The face of the target that this binder covers is built from strands and helices. It mixes exposed greasy and aromatic side chains with a generous scatter of acidic ones. The target is a DUF559 domain-containing protein, and the binder is a nanobody, which reaches it mainly through its CDR loops. Every structure and every binding result described here comes from a computer model; none was measured in a laboratory.

Target sequence: MQRQWTRARQLRNASTDAERRLWYFLRRRQLAGHRFRRQYPLAGYIVDFICVPARLVIELDGGQHLDAIEYDERRSAALQREGYRVLRFWNDDVLLRTDDVMREIFRVLEEKSEA
Starting nanobody, the first incumbent: QVQLVETGGGLVQAGGSLRLSCAASGRTSSIGNMAWFRQAPGTEREFVALISVAGGTRYADSVKGRFVISRDNDKNMAYLQMNSLKSEDTAIYYCGARLYTKRPGDGGPERYDYWGQGTQVTVSS

Structure prediction before any mutation:
Amino acid sequence: MQRQWTRARQLRNASTDAERRLWYFLRRRQLAGHRFRRQYPLAGYIVDFICVPARLVIELDGGQHLDAIEYDERRSAALQREGYRVLRFWNDDVLLRTDDVMREIFRVLEEKSEA
Amino acid sequence: QVQLVETGGGLVQAGGSLRLSCAASGRTSSIGNMAWFRQAPGTEREFVALISVAGGTRYADSVKGRFVISRDNDKNMAYLQMNSLKSEDTAIYYCGARLYTKRPGDGGPERYDYWGQGTQVTVSS
């Protein structure tokens, strides 16, 4: 029990750190003028980050003790029905490979809609 | 629609090396994680390695330190460098791709959206 509580705190701390790190680079239209918002209600869910004009949602994932496959599929389907693309990154990628994460977000933002 | 084609399989002596390649074509801009799985006769498809779009990697314990996964996002390629091969590595190796809309996690083969046809790797003792 004590070990499990400590692990849960470590996972929450890493998730918070990743969210703050990514927000630092997304805020104030720093990424090619795109406006992001965080903790945004959409389709009955609260999404981590969103750019409404680009219809892009970004979600961060710690990888353990998280949602069931069915919940993930329902969530993704609901967001896609609203016309949103969803990018998902591991917290470790955000914390350790931030430049690669930002490059991918930029690529998706600049990508034209596929037919 | 994404098509995946594996190459680089073959026959090799134990202790040898092979490099597998996976070429993706079609609507590749939707691809997130890419992975390698393997399957020996009479077994289930087994996870080998995965690589996220940002370059994060995970490996099965049985291949850590011997196999290295990499990718080239500009060329839509994933690679598996297999060193110090053992007879237990004999299998058909499959490349899998997972759409961005799915969580990146370590899930089994059911969490991958596209598969190649596989390439045979045979390690002689």

Numbers count straight along each chain. On the target, Trp90 and Phe89 offer aromatic surface, Asp61, Asp72, Asp93 and Glu104 supply negative charge, and Ser76 and Arg88 meet the backbone of the binder's CDR3. Each variant below changes two binder residues of the current incumbent.

Problem: The variant has glycine in place of Ser30 (CDR1) and serine in place of Thr101 (CDR3). Ser30 has no steady target contact. Thr101 bonds through its backbone to target Ser76 and Arg88 and packs against Gln80. How does the variant compare?

Solution: It is predicted to boost binding and becomes the incumbent. Ser101 keeps both backbone bonds, adds a hydrogen bond to Gln80 and packs on Val86. Nearby, binder Tyr100 gains a backbone pairing with Arg88 and contact with Val108, while Arg103 no longer packs on Asp72. Serine's smaller size may let the loop settle closer, though the swaps were not separated.

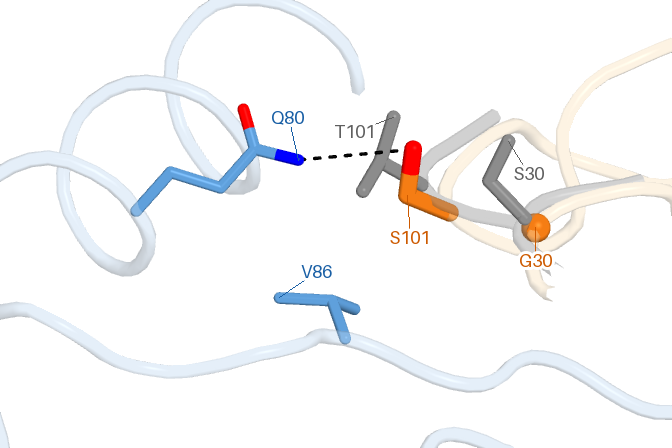
Serine in place of Thr101 and glycine in place of Ser30, with old side chains gray, new ones orange, and target residues Gln80 and Val86 blue. Dashes in these pictures mark polar contacts in a single prediction; the text goes by what most predictions agree on, which may be fewer bonds.

Problem: Next come lysine in place of Arg58 (CDR2) and proline in place of Gly107 (CDR3). Arg58 lies against target Trp90; Gly107 touches nothing steadily. Stronger or weaker?

Solution: This variant scores above the incumbent and replaces it. Lys58 still rests on Trp90, and Pro107 makes no steady contact. The contacts do not explain the gain; a stiffer loop from proline is one possibility.

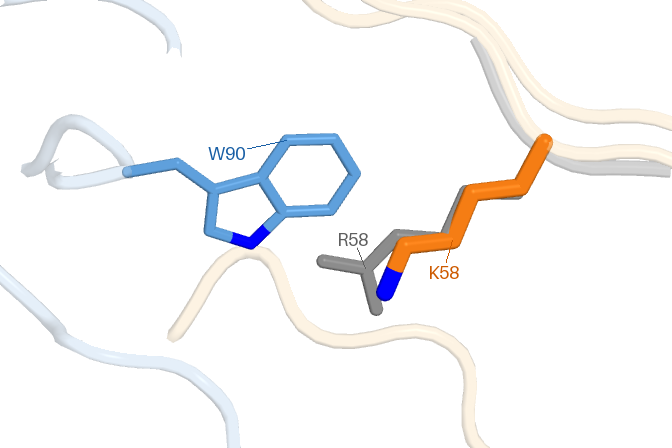
Lysine in place of Arg58, shown with target Trp90.

Problem: Serine takes the place of Gly30, restoring the original residue, and arginine takes the place of Pro107. Neither old residue has a steady target contact. What is the result?

Solution: The variant is expected to be a weaker binder, so the incumbent stays. Both new residues also lack steady contacts, and binder Pro104 even gains packing on Arg88. Nothing in the contacts accounts for the drop.

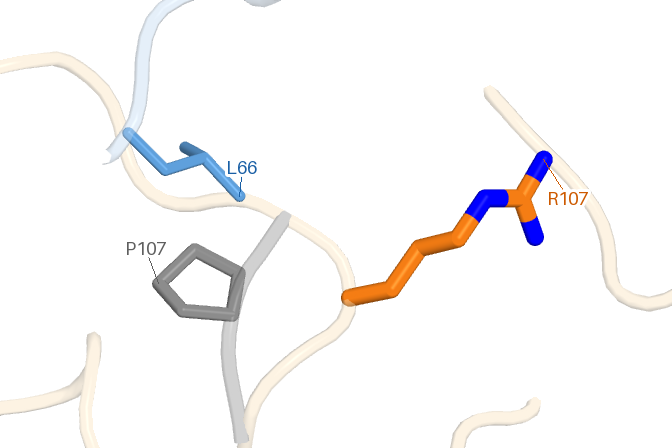
Arginine in place of Pro107, shown with target Leu66.

Problem: Phenylalanine replaces Lys58, which packs on Trp90, and aspartate replaces Lys102 (CDR3), which only grazes Arg88. Does an aromatic ring serve better at position 58?

Solution: The variant scores far below the incumbent, which is kept. Phe58 has no steady contact. Asp102 forms a backbone hydrogen bond to Trp90, and binder Asn73 bonds to Glu104, but Tyr100 loses its backbone pairing with Arg88 and Ser101 its packing on Val86. Those losses probably outweigh the gains; which swap causes them is unclear.

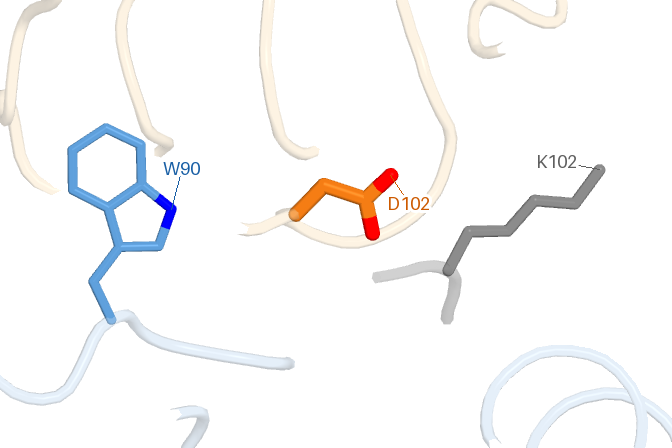
Aspartate in place of Lys102, with the old binder laid onto the new pose and target Trp90 drawn.

Problem: Leucine goes in place of Arg27 (CDR1), which brushes target Glu114, and tyrosine in place of Ser52 (CDR2), which packs on Trp90 and hydrogen-bonds to Asp93. How does the pair fare?

Solution: It is predicted to diminish binding severely, and the incumbent remains. The model finds no reliable placement, so no new contacts can be read. Tyrosine is much bulkier than serine and may not fit this close contact.

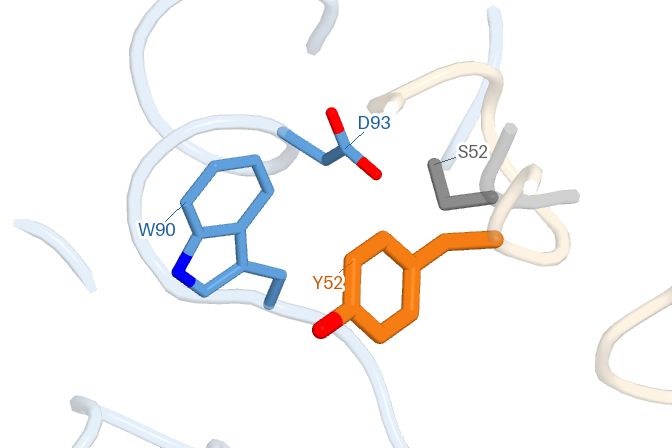
Tyrosine in place of Ser52, shown with target Trp90 and Asp93.

Problem: Lysine stands in place of Arg27, and glycine in place of Ala54 (CDR2). Arg27 grazes Glu114; Ala54 packs on Asp93 and Asp100. Both changes look modest. Are they?

Solution: The variant is expected to be a far weaker binder; the incumbent holds. Lys27 has no steady contact, and Gly54 only skims Phe89, Asp93, Arg97 and Asp100. Asn73 gains a bond to Glu104 and packing on Arg107, while Ser101 loses Val86. Glycine lacks alanine's small packing group, a likely part of the cost.

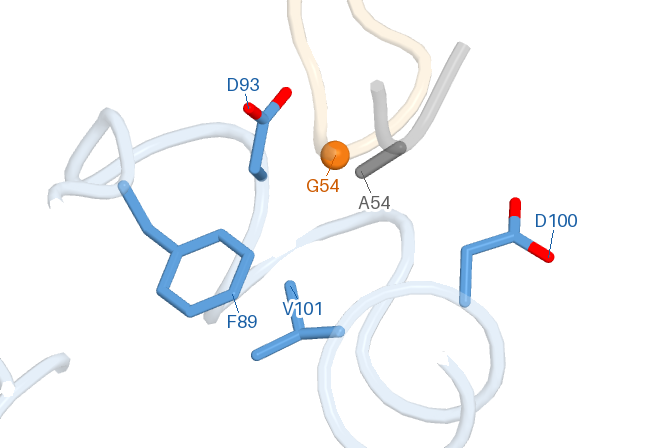
Glycine in place of Ala54, shown with target Phe89, Asp93, Asp100 and Val101.

Problem: Serine replaces Arg27, again next to Glu114, and leucine replaces Pro104 (CDR3), which packs on Asp61 and Trp90. Does the larger greasy side chain help?

Solution: The variant scores below the incumbent, which stays. Ser27 makes no steady contact. Leu104 touches more, packing on Asp61, Arg88, Phe89 and Trp90 with a backbone bond to Asp61, and Ser101 bonds to Gln80. These added contacts leave the loss unexplained.

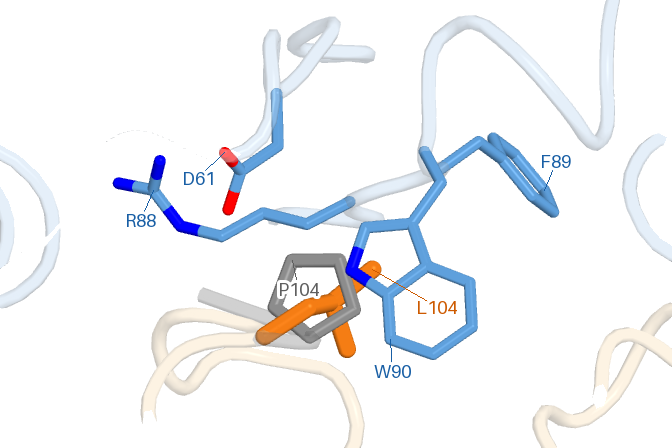
Leucine in place of Pro104, shown with target Asp61, Arg88, Phe89 and Trp90.

Problem: Glutamate takes the place of Arg27, which brushes Glu114, and methionine that of Arg103 (CDR3), which packs on Asp61 and forms salt bridges with Asp61 and Asp72. What follows?

Solution: Binding is predicted to diminish greatly, and the incumbent is retained. Glu27 has no steady contact. Met103 packs on Asp61, Ile69 and Asp72, but Tyr100 loses its backbone pairing with Arg88 and Ser101 its Val86 contact. Methionine is uncharged and cannot replace the salt bridges, a plausible reason for the fall.

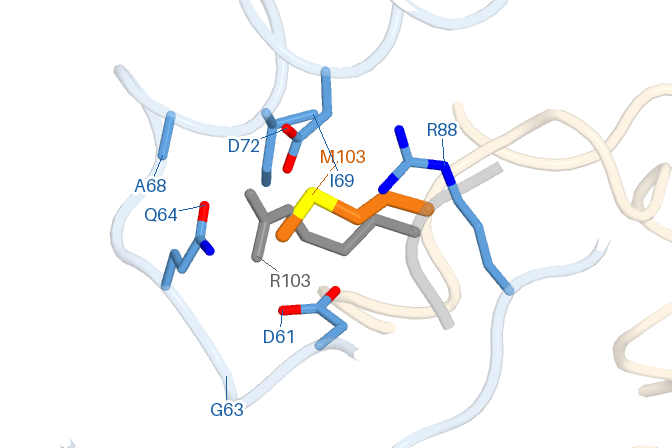
Methionine in place of Arg103, shown with target Asp61, Gly63, Gln64, Ala68, Ile69, Asp72 and Arg88.

Problem: Two tyrosines arrive, in place of Leu50 (CDR2), which packs on Trp90, and of Arg103, which salt-bridges Asp61 and Asp72. Can aromatic rings do both jobs?

Solution: This variant scores far below the incumbent, which carries on. No dependable pose emerges. Tyrosine has no positive charge for the two aspartates, which may contribute.

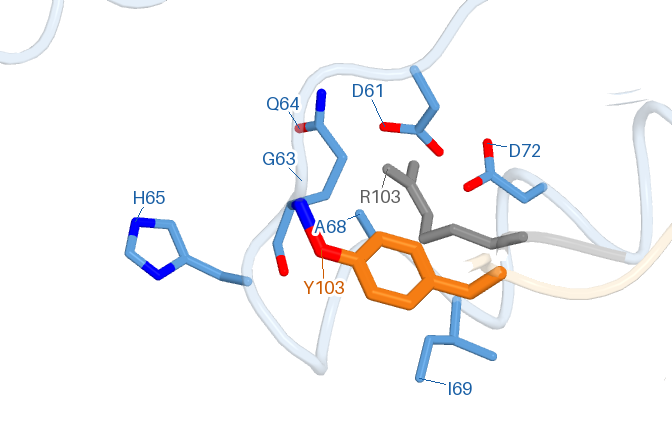
Tyrosine in place of Arg103, shown with target Asp61, Gly63, Gln64, His65, Ala68, Ile69 and Asp72.

Problem: Leucine replaces Ser52, which packs on Trp90 and bonds to Asp93, while lysine replaces Arg103, preserving the positive charge beside Asp61 and Asp72. Is the charge enough?

Solution: The variant is expected to be a much weaker binder, so the incumbent stands. The model gives no trustworthy placement. Leucine cannot hydrogen-bond to Asp93 through its side chain, a likely but unproven share of the loss.

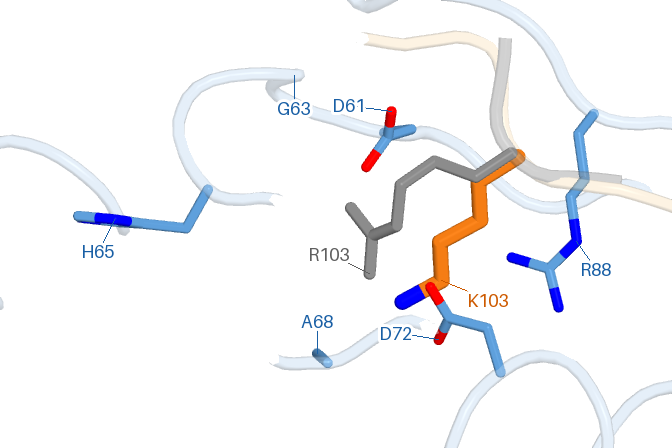
Lysine in place of Arg103, laid onto the earlier design's pose, with target Asp61, Gly63, His65, Ala68, Asp72 and Arg88.

Problem: Histidine goes in place of Gly56 (CDR2), which skims Trp90, Asp93 and Arg97. Phenylalanine goes in place of Tyr100, which packs on Val86, Leu87 and Val108 and pairs by backbone with Arg88. How does this score?

Solution: Far below the incumbent, which is unchanged. The binding pose becomes uncertain. Histidine adds bulk where glycine had no side chain, and that may be the harder change to absorb.

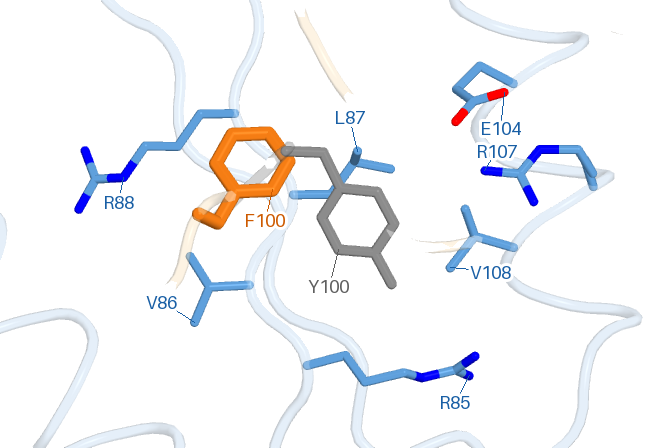
Phenylalanine in place of Tyr100, laid onto the earlier design's pose, with target Arg85, Val86, Leu87, Arg88, Glu104, Arg107 and Val108.

Problem: Glycine replaces Val53 (CDR2), which packs on Phe89 and Glu104, and glutamate replaces Gly56, which skims Trp90, Asp93 and Arg97. What becomes of binding?

Solution: It is predicted to diminish steeply; the incumbent is kept. Again the model cannot place the binder reliably. Losing valine's greasy side chain beside Phe89 is one plausible cause.

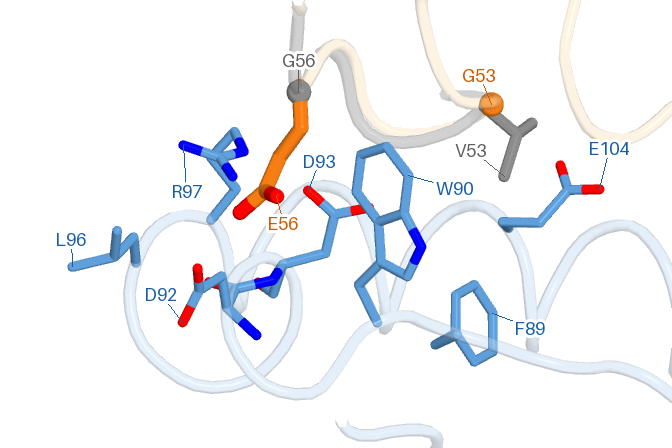
Glutamate in place of Gly56 and glycine in place of Val53, laid onto the earlier design's pose, with target Phe89, Trp90, Asp92, Asp93, Leu96, Arg97 and Glu104.

Problem: Threonine stands in place of Ala54, which packs on Asp93 and Asp100, and tyrosine in place of Pro107, which has no steady contact. Does a slightly larger residue suit position 54?

Solution: The variant is expected to be a far weaker binder, and the incumbent survives. No clear pose is available. Threonine's extra size may crowd the spot alanine fills, but tyrosine could equally be at fault.

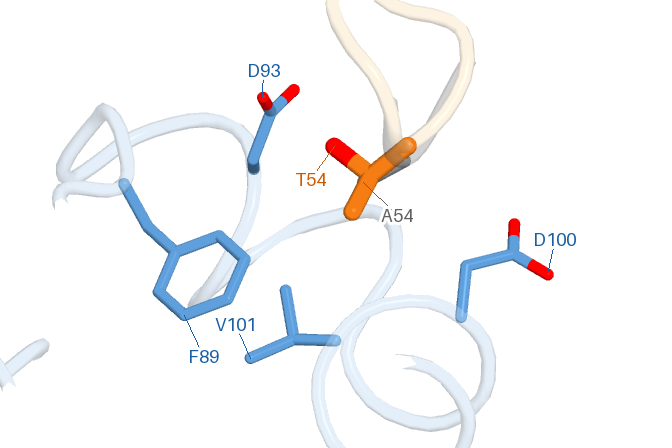
Threonine in place of Ala54, shown with target Phe89, Asp93, Asp100 and Val101.

Problem: Leucine again replaces Ser52, with its Trp90 packing and Asp93 bond, this time alongside threonine in place of Arg111 (CDR3), which packs on Ile69. Does the new partner matter?

Solution: The variant scores far below the incumbent, which stays in place. The model offers no firm placement. Leucine's inability to replace serine's polar contact with Asp93 is again a reasonable suspect.

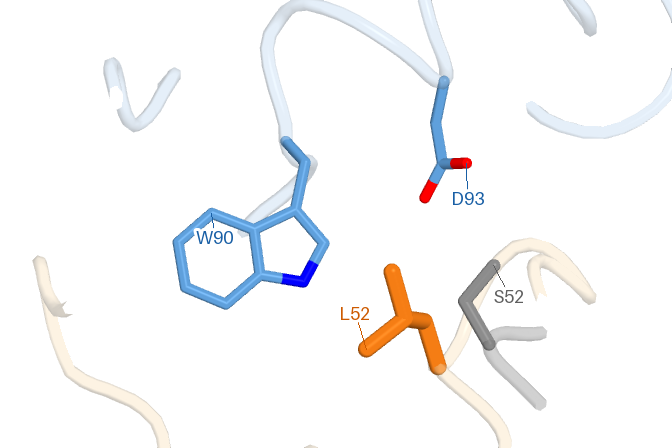
Leucine in place of Ser52, shown with target Trp90 and Asp93.

Problem: Asparagine takes the place of Ser29 (CDR1), which bonds by backbone to Arg107 and also hydrogen-bonds to Glu111. Methionine takes the place of Gly56, which skims Trp90, Asp93 and Arg97. Better or worse?

Solution: Binding is predicted to diminish strongly, so the incumbent remains. The pose cannot be trusted. Methionine's bulk at a tight glycine position may be responsible.

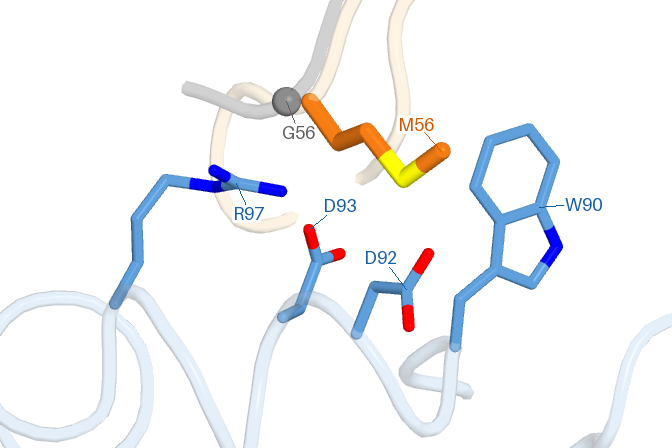
Methionine in place of Gly56, shown with target Trp90, Asp92, Asp93 and Arg97.

Problem: Histidine replaces Arg103, which salt-bridges Asp61 and Asp72, and serine replaces Gly105 (CDR3), which barely meets Asp61 and Trp90. Can other polar contacts stand in?

Solution: The variant scores level with the incumbent, which is kept. His103 packs on Asp61, Gln64, Ile69 and Asp72 and hydrogen-bonds to Gln64 and Asp72. Ser105 bonds to Trp90, and Ser101 to Gln80. These polar contacts may offset the lost salt bridges.

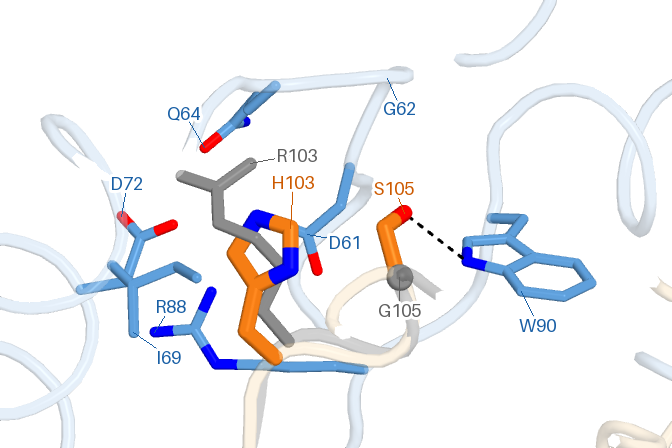
Histidine in place of Arg103 and serine in place of Gly105, shown with target Asp61, Gly62, Gln64, Ile69, Asp72, Arg88 and Trp90.

Problem: Tyrosine goes in place of Gly55 (CDR2), which grazes Arg97, and alanine in place of Ser101, which bonds by backbone to Ser76 and Arg88 and packs on Val86. What happens?

Solution: The variant is expected to be a far weaker binder; the incumbent stays. No settled pose results. Tyrosine brings far more bulk than glycine, a possible cause, but alanine's share is unknown.

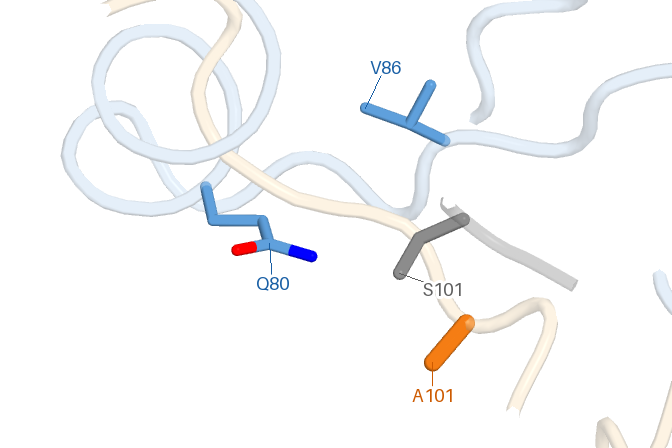
Alanine in place of Ser101, laid onto the earlier design's pose, with target Gln80 and Val86.

Problem: Methionine replaces Arg98 and serine replaces Gly108, both in CDR3 and both without steady target contact. Can such swaps matter?

Solution: This variant is predicted to boost binding and becomes the incumbent. Neither new residue makes steady contact, though Pro104 now packs on Phe89. The contacts alone do not explain the improvement.

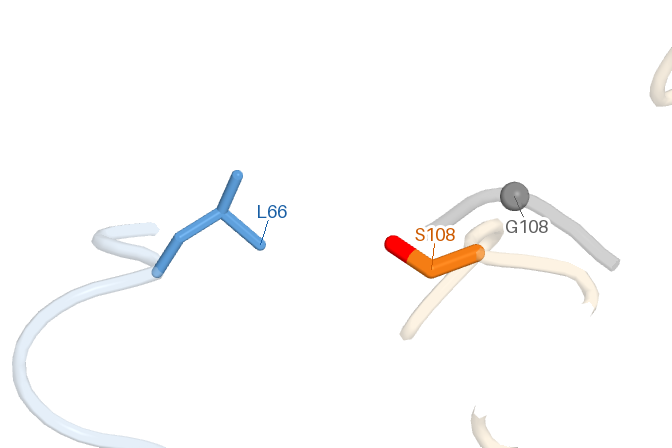
Serine in place of Gly108, shown with target Leu66.

Problem: Phenylalanine replaces both Gly56, which bonds by backbone to Asp93, and Pro104, which packs on Asp61, Arg88, Phe89 and Trp90. Do two more rings help?

Solution: The variant scores below the incumbent, which is retained. The binder shifts. Phe56 packs on Arg97 and Asp100; Phe104 pairs by backbone with Arg88 and packs on Phe89, Asp93, Asp100 and Glu104. Val53 gains a backbone bond to Glu104 and packing on Arg107. Ser52 trades Asp93 for Glu104, and Ser29 loses both its bonds. The rings' bulk probably forces the move.

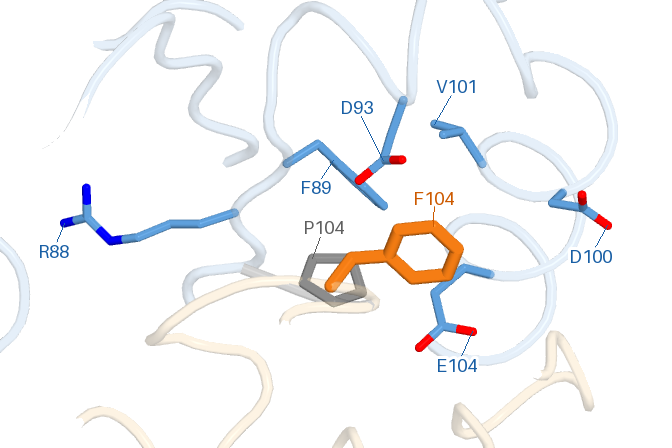
Phenylalanine in place of Pro104, with the old binder laid onto the new pose and target Arg88, Phe89, Asp93, Asp100, Val101 and Glu104 drawn.

The best design is therefore the incumbent carrying Gly30, Lys58, Met98, Ser101, Pro107 and Ser108, and it is predicted to bind far more strongly than the start.

Final sequence: QVQLVETGGGLVQAGGSLRLSCAASGRTSGIGNMAWFRQAPGTEREFVALISVAGGTKYADSVKGRFVISRDNDKNMAYLQMNSLKSEDTAIYYCGAMLYSKRPGDPSPERYDYWGQGTQVTVSS

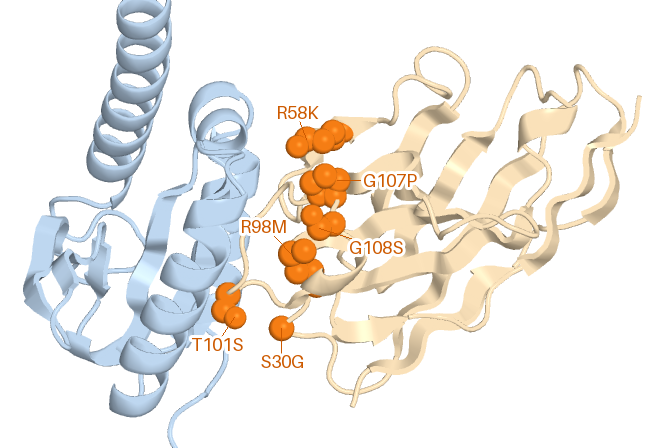
The whole final complex, with the target pale blue, the binder pale orange, and side chains that differ from the start as orange spheres.

What does this target want from a binder? The predictions favor a close-fitting CDR2: Leu50, Ser52 and Lys58 against Trp90, with Ser52 also bonding to Asp93; Val53 beside Glu104; and small residues at 54 to 56. Alanine looks best at 54, since glycine and threonine both came with losses, and every side chain tried at Gly56 did too. In CDR3, they favor Tyr100 against the greasy strand residues, Ser101 beside Val86, and Pro104 among Asp61, Arg88, Phe89 and Trp90. Position 103 seems to need a side chain that can engage the acidic patch: arginine serves, histidine may, and lysine's failure came alongside a swap at Ser52. Arg111, near Ile69 and Glu73, and Ser29, near Arg107 and Glu111, are best left alone, as is Arg27, whose every replacement accompanied a loss. Avoid bulk in the tight CDR2 turn and loss of polar contacts to the target's acids. Most of these lessons rest on paired swaps, so they remain tentative, and the gains at residues without steady contacts show that contacts are not the whole story.